Biochemist: The target is a DUF4952 domain-containing protein from Pseudomonadota, possibly just one domain of it.

Target sequence: MAHASGAMGRSAAPAPLKFGCADFLSRLHIKPPHVLFIKCELDKGQQGKPLRAVYRVAGAHAAAVEAFFERVANLPHLKKSCCQWDSPPGQFTGDDGRTYMVYMMSAETDVKRRKQWRNIPSFEIVVETLTEDI

Starting nanobody: QVQLVESGGGLVQPGGSLRLSCAASGITFSDSIMGWYRQAPGKQRELVARSIGAGLTNYADSVKGRFTISRDNDKSTVYLQMNSLKPEDTAVYYCNIFAYQDDRDEYLDSWGQGTQVTVSS

Co-folded model of the target and the binder:
């Protein structure tokens, strides 16, 4: 840790809990079945500089994953728009005190009925948390 | 079939404590979302506490600091420790388990029969 800035009086540089990019669902012990972690990245170009954890789930399992996030994060029911299934984000507070936004969307698809989601190759889930106040 | 057996309700004076238990069978306990809800006469059922996986708990604002949800995976049991009880906590308390069903790849929403908690001087 050398995280003390050069300024006097800051103990161990706010040995602040260093929060970094990770598989947030696994770290929080709330990862549902069939959800695969792909990557996490800092989006420096967005307001709040969010850390974005990206996951995938096959269409065959997407309805169960949707139901999980509806319960956990109040994710609105996904609806078909122009080219994909998606919804506004859900939100939950982790046991670390952080707010996480949850997004869920399908791959681009012509599928128009929920009972045919198994024919969609994959859905993406994004779990993000801000690193800066906005 | 998921079966839920609730116990631990009763009559208690304000400031008292109760511990509710909900024993579950027929589920994959570790992947389930478990919770306690309550319903007072004439009111809608409301969330009291929820346990998600091993890492996340949620509480209604009205019970934070007084109630604690916990689970014992070995006994397939979820608990609600209720301290500093108030008359407004009087309600029927329901155990809820949102259980992931591996063989059906879906969640099953299961409810107990309810246990009465009455806080009265």
């Amino acid at each position: 840790m050398a995280h003390a800035s050069g300024a006097m009086g800051r103990s161990a540089a706010p040995a602040p809990l260093k929060f970094g990019c990770a598989d947030f669902l696994s770290r929080l012990h709330i990862k549902p079945p069939h959800v695969l972690f792909i990557k996490c990245e800092l989006d420096k170009g967005q307001q709040g500089k969010p850390l974005r954890a990206v996951y995938r789930v096959a269409g065959a399992h997407a309805a169960a994953v949707e139901a999980f996030f509806e319960r956990v994060a109040n994710l609105p029911h996904l609806k078909k728009s122009c080219c994909q299934w998606d919804s506004p984000p859900g939100q939950f507070t982790g046991d670390d005190g952080r707010t996480y936004m949850v997004y869920m969307m399908s791959a681009e698809t012509d599928v128009k009925r929920r009972k045919q989601w198994r024919n969609i190759p994959s859905f993406e889930i994004v779990v993000e948390t801000l690193t800066e106040d906005i | 079939q998921v079966q839920l057996v609730e116990s631990g309700g009763g009559l208690v004076q304000p400031g008292g404590s109760l511990r509710l238990s909900c024993a579950a069978s027929g589920i994959t306990f570790s992947d389930s979302i478990m919770g306690w809800y309550r319903q007072a006469p004439g009111k809608q059922r409301e969330l009291v506490a929820r346990s998600i996986g091993a890492g996340l708990t949620n509480y209604a604002d009205s019970v934070k600091g007084r109630f604690t949800i916990s689970r014992d995976n070995d006994k397939s049991t979820v608990y609600l420790q209720m301290n500093s009880l108030k008359p407004e906590d009087t309600a029927v308390y329901y155990c809820n388990i949102f259980a992931y069903q591996d063989d059906r790849d879906e969640y099953l929403d299961s409810w107990g029969q309810g246990t009465q908690v009455t806080v009265s001087s």

Where is the site?

Structural biologist: The nanobody meets a helical stretch of the target, from His61 to Val72, and nearby loops. All structures and binding effects here are computed predictions, not measurements. Numbering is sequential along each chain, not by antibody convention.

Biochemist: What does I33V do, in CDR1?

Structural biologist: Binder Ile33 rests against target Phe68 and Arg71. Shortening it is predicted to be strongly beneficial, so this mutant becomes the working design. Val33 meets target Val72 instead, and its smaller size may let the helix sit more comfortably.

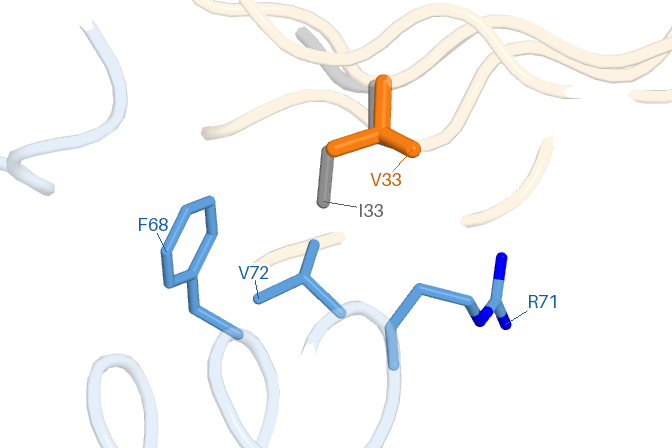
I33V beside target Phe68, Arg71 and Val72, with the old side chain gray, the new orange and the target blue. Each close-up shows one of several predicted models, with close polar atoms joined by dashes; the text follows the consensus of the predictions, so the two can differ.

Biochemist: And G55R+L56V, in CDR2?

Structural biologist: Gly55 grazes target Asp95, while Leu56 contacts target Ile30, Phe92, Gly94 and Asp95. The pair is predicted to be beneficial and is kept. Arg55 reaches target Pro14, Leu17 and Leu28, hydrogen-bonds to the Ala15, Arg27 and Asp95 backbones, and forms a salt bridge with Asp95. Val56 retains target Ile30 and Phe92. The broader contact plausibly helps, though neither swap is isolated here.

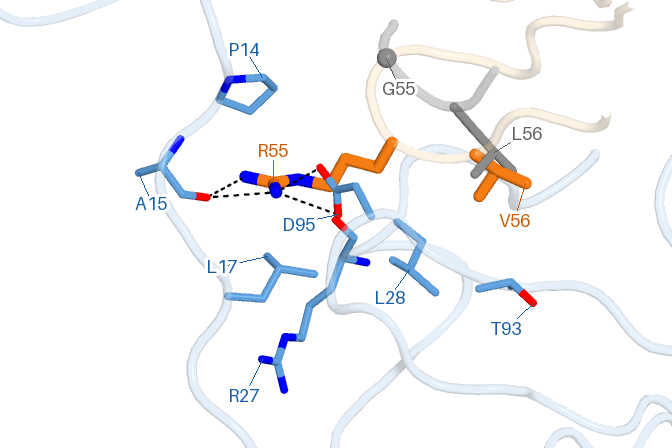
G55R+L56V near target Leu17, Leu28 and Asp95.

Biochemist: What about N58L+Y100W+Y107I?

Structural biologist: Asn58 brushes target Arg71 and Val72. In CDR3, Tyr100 lies against target Pro33 and hydrogen-bonds to His34, while Tyr107 covers target Ala64 and Phe68. The prediction is strongly deleterious. No reliable binding pose emerges, so contacts cannot say which swap is responsible.

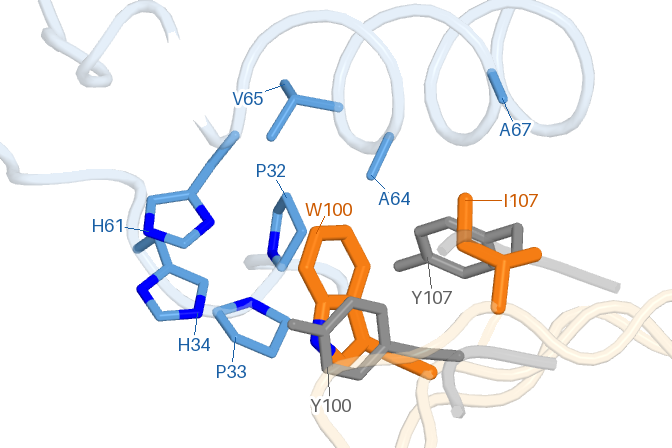
Y100W+Y107I near target Pro33, His34 and Ala64.

Biochemist: How does F98Y+Y100F+D105T fare?

Structural biologist: Phe98 sits on target Ala67 and Arg71, while Tyr100 and Asp105 hydrogen-bond to target His34 and His61, respectively. This mutant is also predicted to be strongly deleterious, and it cannot be placed with confidence. Removing Tyr100's hydroxyl could cost a hydrogen bond, but that is conjecture.

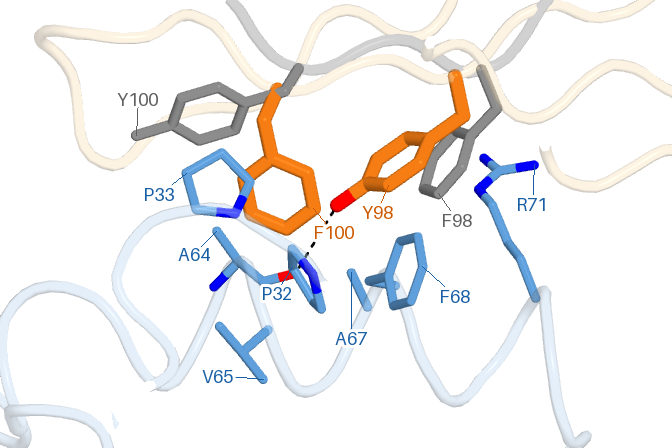
F98Y+Y100F near target Pro33, Ala67 and Arg71.

Biochemist: And A54E?

Structural biologist: Ala54 lightly touches target Pro14, His29 and Asp95. The swap is predicted to be neutral and is not kept. Glu54 only skims target His29 and Asp95, apparently too loosely to matter.

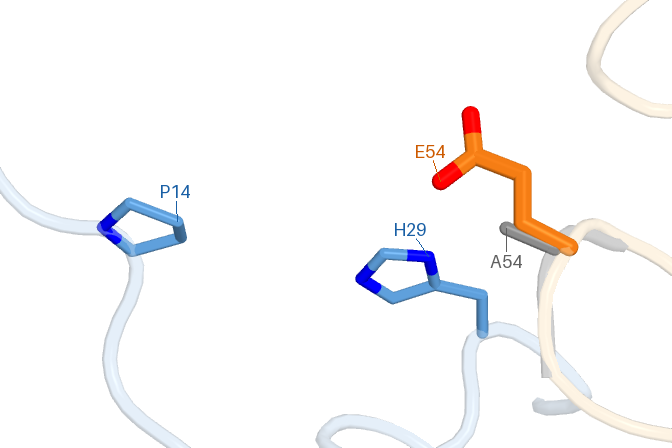
A54E beside target Pro14 and His29.

Biochemist: What happens with I52P+G53S+A54E?

Structural biologist: Ile52 contacts target Ile30, Phe68 and Val72, while Gly53 and Ala54 just reach target His29. Predicted to be beneficial together, all three swaps join the working design. Pro52 keeps target Val72. Ser53 hydrogen-bonds to the target's Leu28 backbone and Glu54 to its His29, and both press against that histidine. Val56 also gains target Leu28. Since A54E alone was neutral, proline and serine may shape the loop so that glutamate can engage.

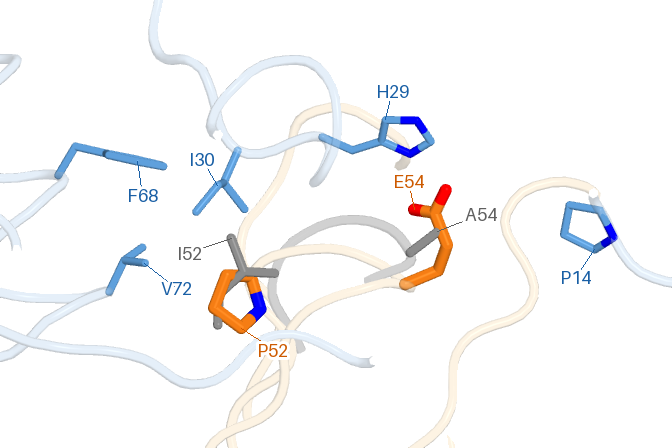
I52P+A54E near target His29, Ile30 and Val72.

Biochemist: What does D109H do?

Structural biologist: Asp109 forms a salt bridge with target Arg71. Replacing it is predicted to be deleterious. His109 and binder Tyr37 both hydrogen-bond to that arginine, but Asp105 loses its packing against target His61. The hydrogen bonds probably cannot make up for the charge pair.

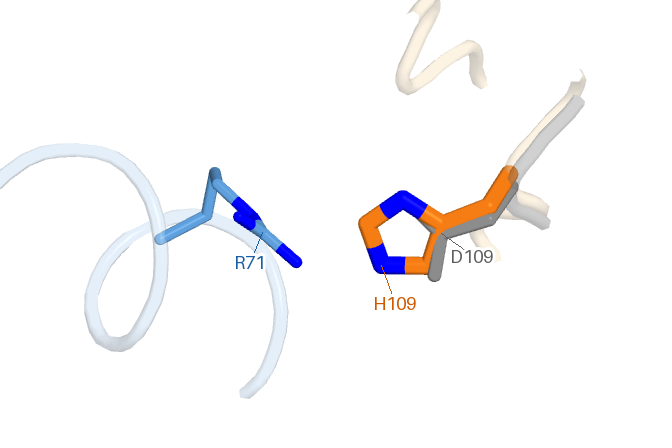
D109H beside target Arg71.

Biochemist: And S53L+R55F+N58L?

Structural biologist: Ser53 engages target Leu28 and His29, Arg55 spans target Leu17, Leu28 and Asp95, and Asn58 grazes target Val72. The predicted effect is strongly deleterious. The nanobody shifts, putting Leu53 against target His29, Ile30 and Phe68, and Phe55 against target Leu28 and His29. Glu54 loses its hold on target His29. Added hydrophobic bulk seems a poor substitute for the loop's polar bonds.

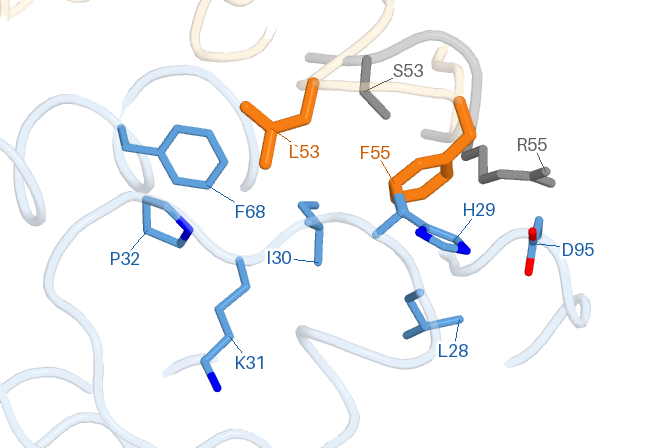
S53L+R55F near target Leu28, His29 and Asp95.

Biochemist: What about D105E?

Structural biologist: Asp105 leans on target His61 and hydrogen-bonds to it. Lengthening it is predicted to be neutral, so aspartate stays. Glu105 makes only glancing contact with target His61 and Ala64, suggesting that the hydrogen bond is dispensable.

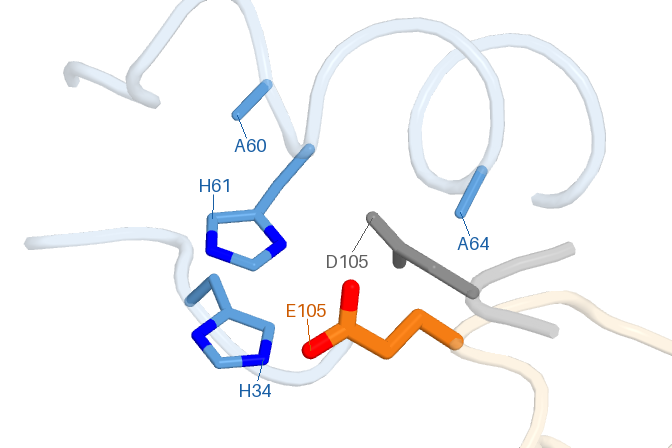
D105E near target His61 and Ala64.

Biochemist: And D105P?

Structural biologist: Starting from that same contact with target His61, proline is predicted to be deleterious. Pro105 scarcely reaches target Ala64, and Arg55 loses target Leu17, despite new contacts elsewhere. Because glutamate gave up the hydrogen bond harmlessly, the likelier cost is a constrained backbone or the missing charge.

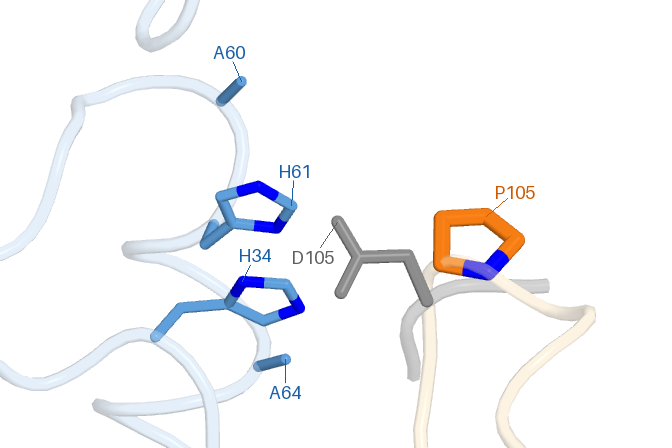
D105P near target His61 and Ala64.

Biochemist: How does R55S+N58Q compare?

Structural biologist: Arg55 touches target Leu17 and Leu28 and pairs with Asp95, while Asn58 skims target Val72. The prediction is neutral, leaving the working design unchanged. Ser55 keeps target Leu28 and the backbone bond to Asp95, and Gln58 hydrogen-bonds to the target's Val72 backbone. That new bond may offset losing the salt bridge and some neighboring contacts.

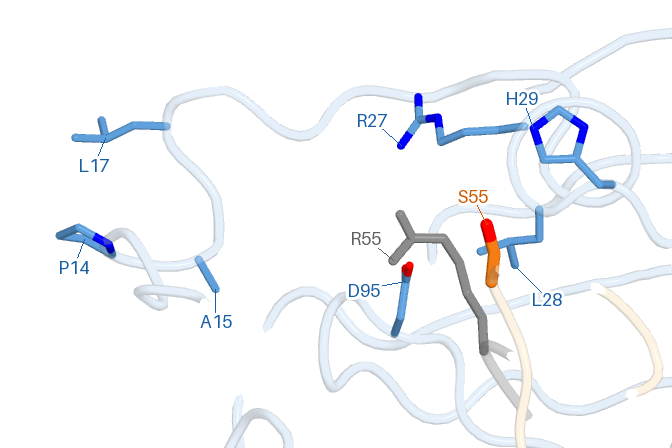
R55S near target Leu17, Leu28 and Asp95.

Biochemist: What about V33E+R55L+F98L?

Structural biologist: Val33 now rests on target Phe68, Arg55 pairs with target Asp95, and Phe98 covers target Ala67 and Arg71. This combination is predicted to be strongly deleterious. It yields no trustworthy pose, so the cost of burying a charge at binder position 33 is only one possible explanation.

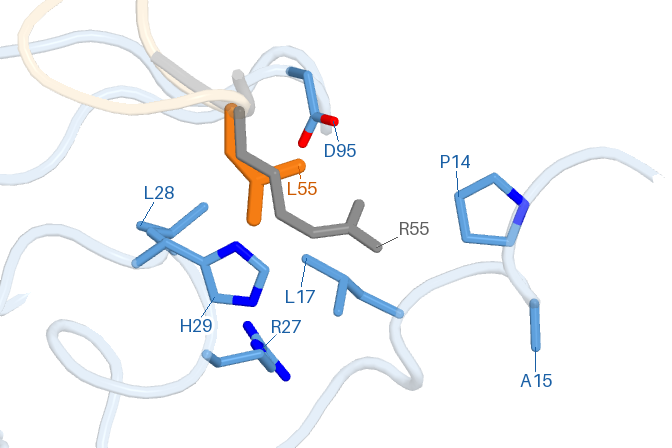
R55L, laid onto the working design's pose, near target Leu28 and Asp95.

Biochemist: And Y100E alone?

Structural biologist: Tyr100 contacts target Pro33 and His34. Glutamate there is predicted to be strongly deleterious. It still touches the proline, but the histidine hydrogen bond disappears, and Val33 loses target Phe68. This spot probably needs tyrosine's reach and hydroxyl.

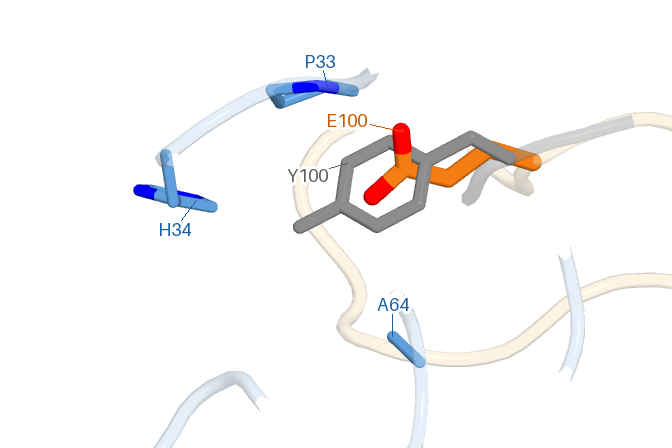
Y100E beside target Pro33, His34 and Ala64.

Biochemist: What does F98D do?

Structural biologist: Phe98 lies across target Ala67 and Arg71. The swap is predicted to be strongly deleterious. Asp98 gains a salt bridge to the arginine but loses the alanine, suggesting that nonpolar coverage matters more here than another charge pair.

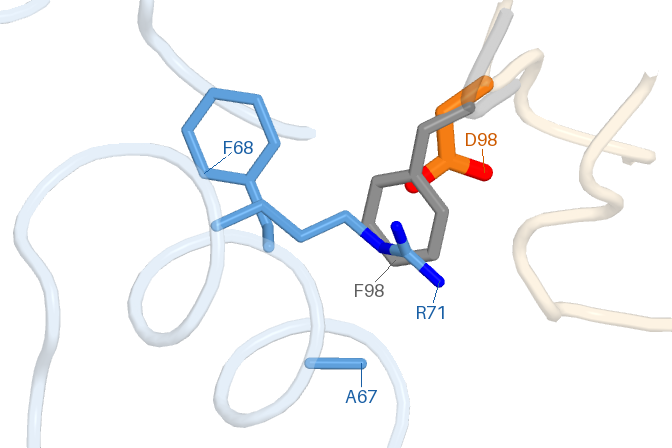
F98D beside target Ala67, Phe68 and Arg71.

Biochemist: And P52I+T57Q+Y107K?

Structural biologist: Pro52 meets target Val72, Thr57 brushes target Thr93, and Tyr107 covers target Ala64 and Phe68. The mutant is predicted to be strongly deleterious, with no dependable pose. Lysine may suit that nonpolar patch poorly, but its effect cannot be separated from the others.

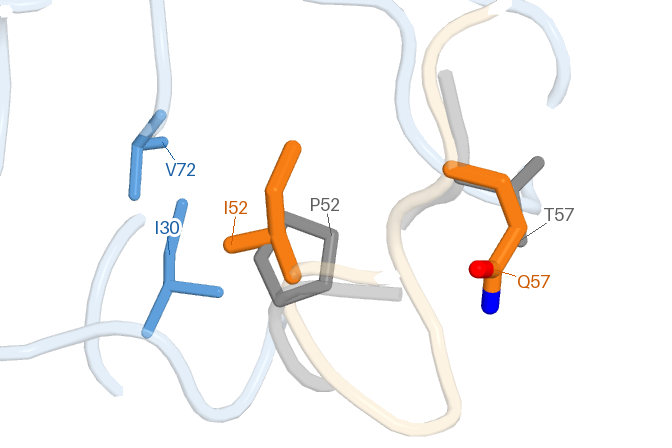
P52I+T57Q near target Ile30 and Val72.

Biochemist: How about N96Y+F98D+Y100E?

Structural biologist: Asn96 grazes target Arg71, Phe98 rests on it and Ala67, and Tyr100 engages target Pro33 and His34. Again the prediction is strongly deleterious. The pose is uncertain, but two of these swaps were damaging alone and probably suffice to explain it.

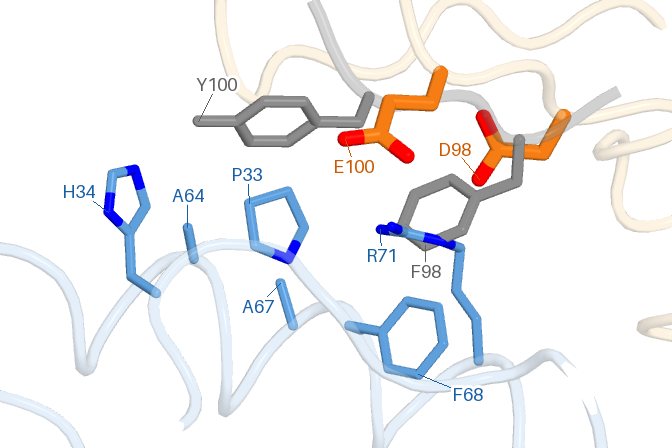
F98D+Y100E near target Pro33, His34, Ala67 and Arg71.

Biochemist: What does R55G do?

Structural biologist: Arg55 spans target Leu17, Leu28 and Asp95. Removing its side chain is predicted to be strongly deleterious. Gly55 makes no stable contact, Glu54 loses its hydrogen bond to target His29, and Val56 leaves target Leu28 and Phe92. Since serine was tolerated alongside N58Q, glycine may both remove contacts and loosen the loop.

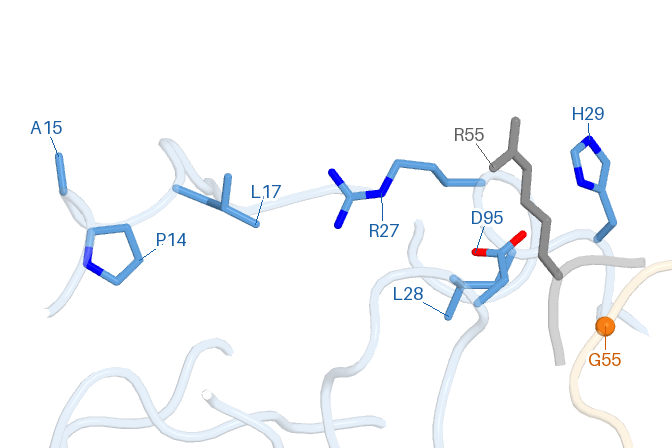
R55G near target Leu17, Leu28 and Asp95.

Biochemist: Which design comes out best?

Structural biologist: The one carrying I33V+I52P+G53S+A54E+G55R+L56V, which is predicted to be far better than the start and has a confidently modelled interface.

Final sequence: QVQLVESGGGLVQPGGSLRLSCAASGITFSDSVMGWYRQAPGKQRELVARSPSERVTNYADSVKGRFTISRDNDKSTVYLQMNSLKPEDTAVYYCNIFAYQDDRDEYLDSWGQGTQVTVSS

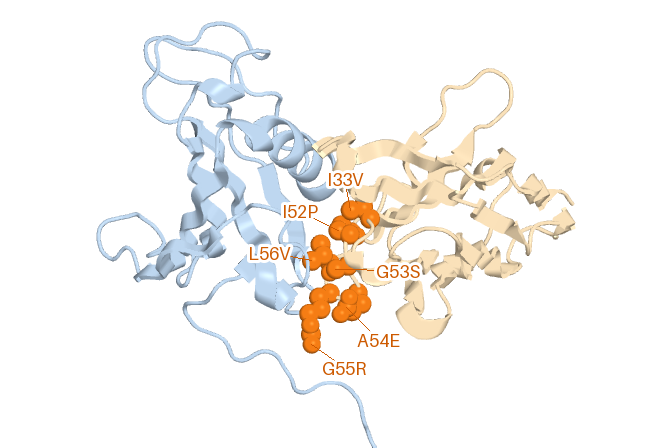
The final complex, with the target pale blue, the binder pale orange and the changed side chains as orange spheres.

Biochemist: So what does this target want from a binder?

Structural biologist: The predictions favor compact valine at binder position 33, near target Phe68, and a CDR2 fitted to the target's loops. That means Pro52, Ser53 and Glu54 as a set, Arg55 reaching target Leu28 and Asp95, and nonpolar Val56 against target Ile30 and Phe92.

In CDR3, they favor aromatic Phe98 on the helix, Tyr100 at target Pro33 and His34, and acidic Asp109 facing target Arg71. Tyr107 is probably worth keeping, though it was changed only in combinations, and position 105 accepts either acid. They disfavor acids at binder positions 98 and 100, glycine at 55, proline at 105, and trading several polar CDR2 residues for hydrophobic ones.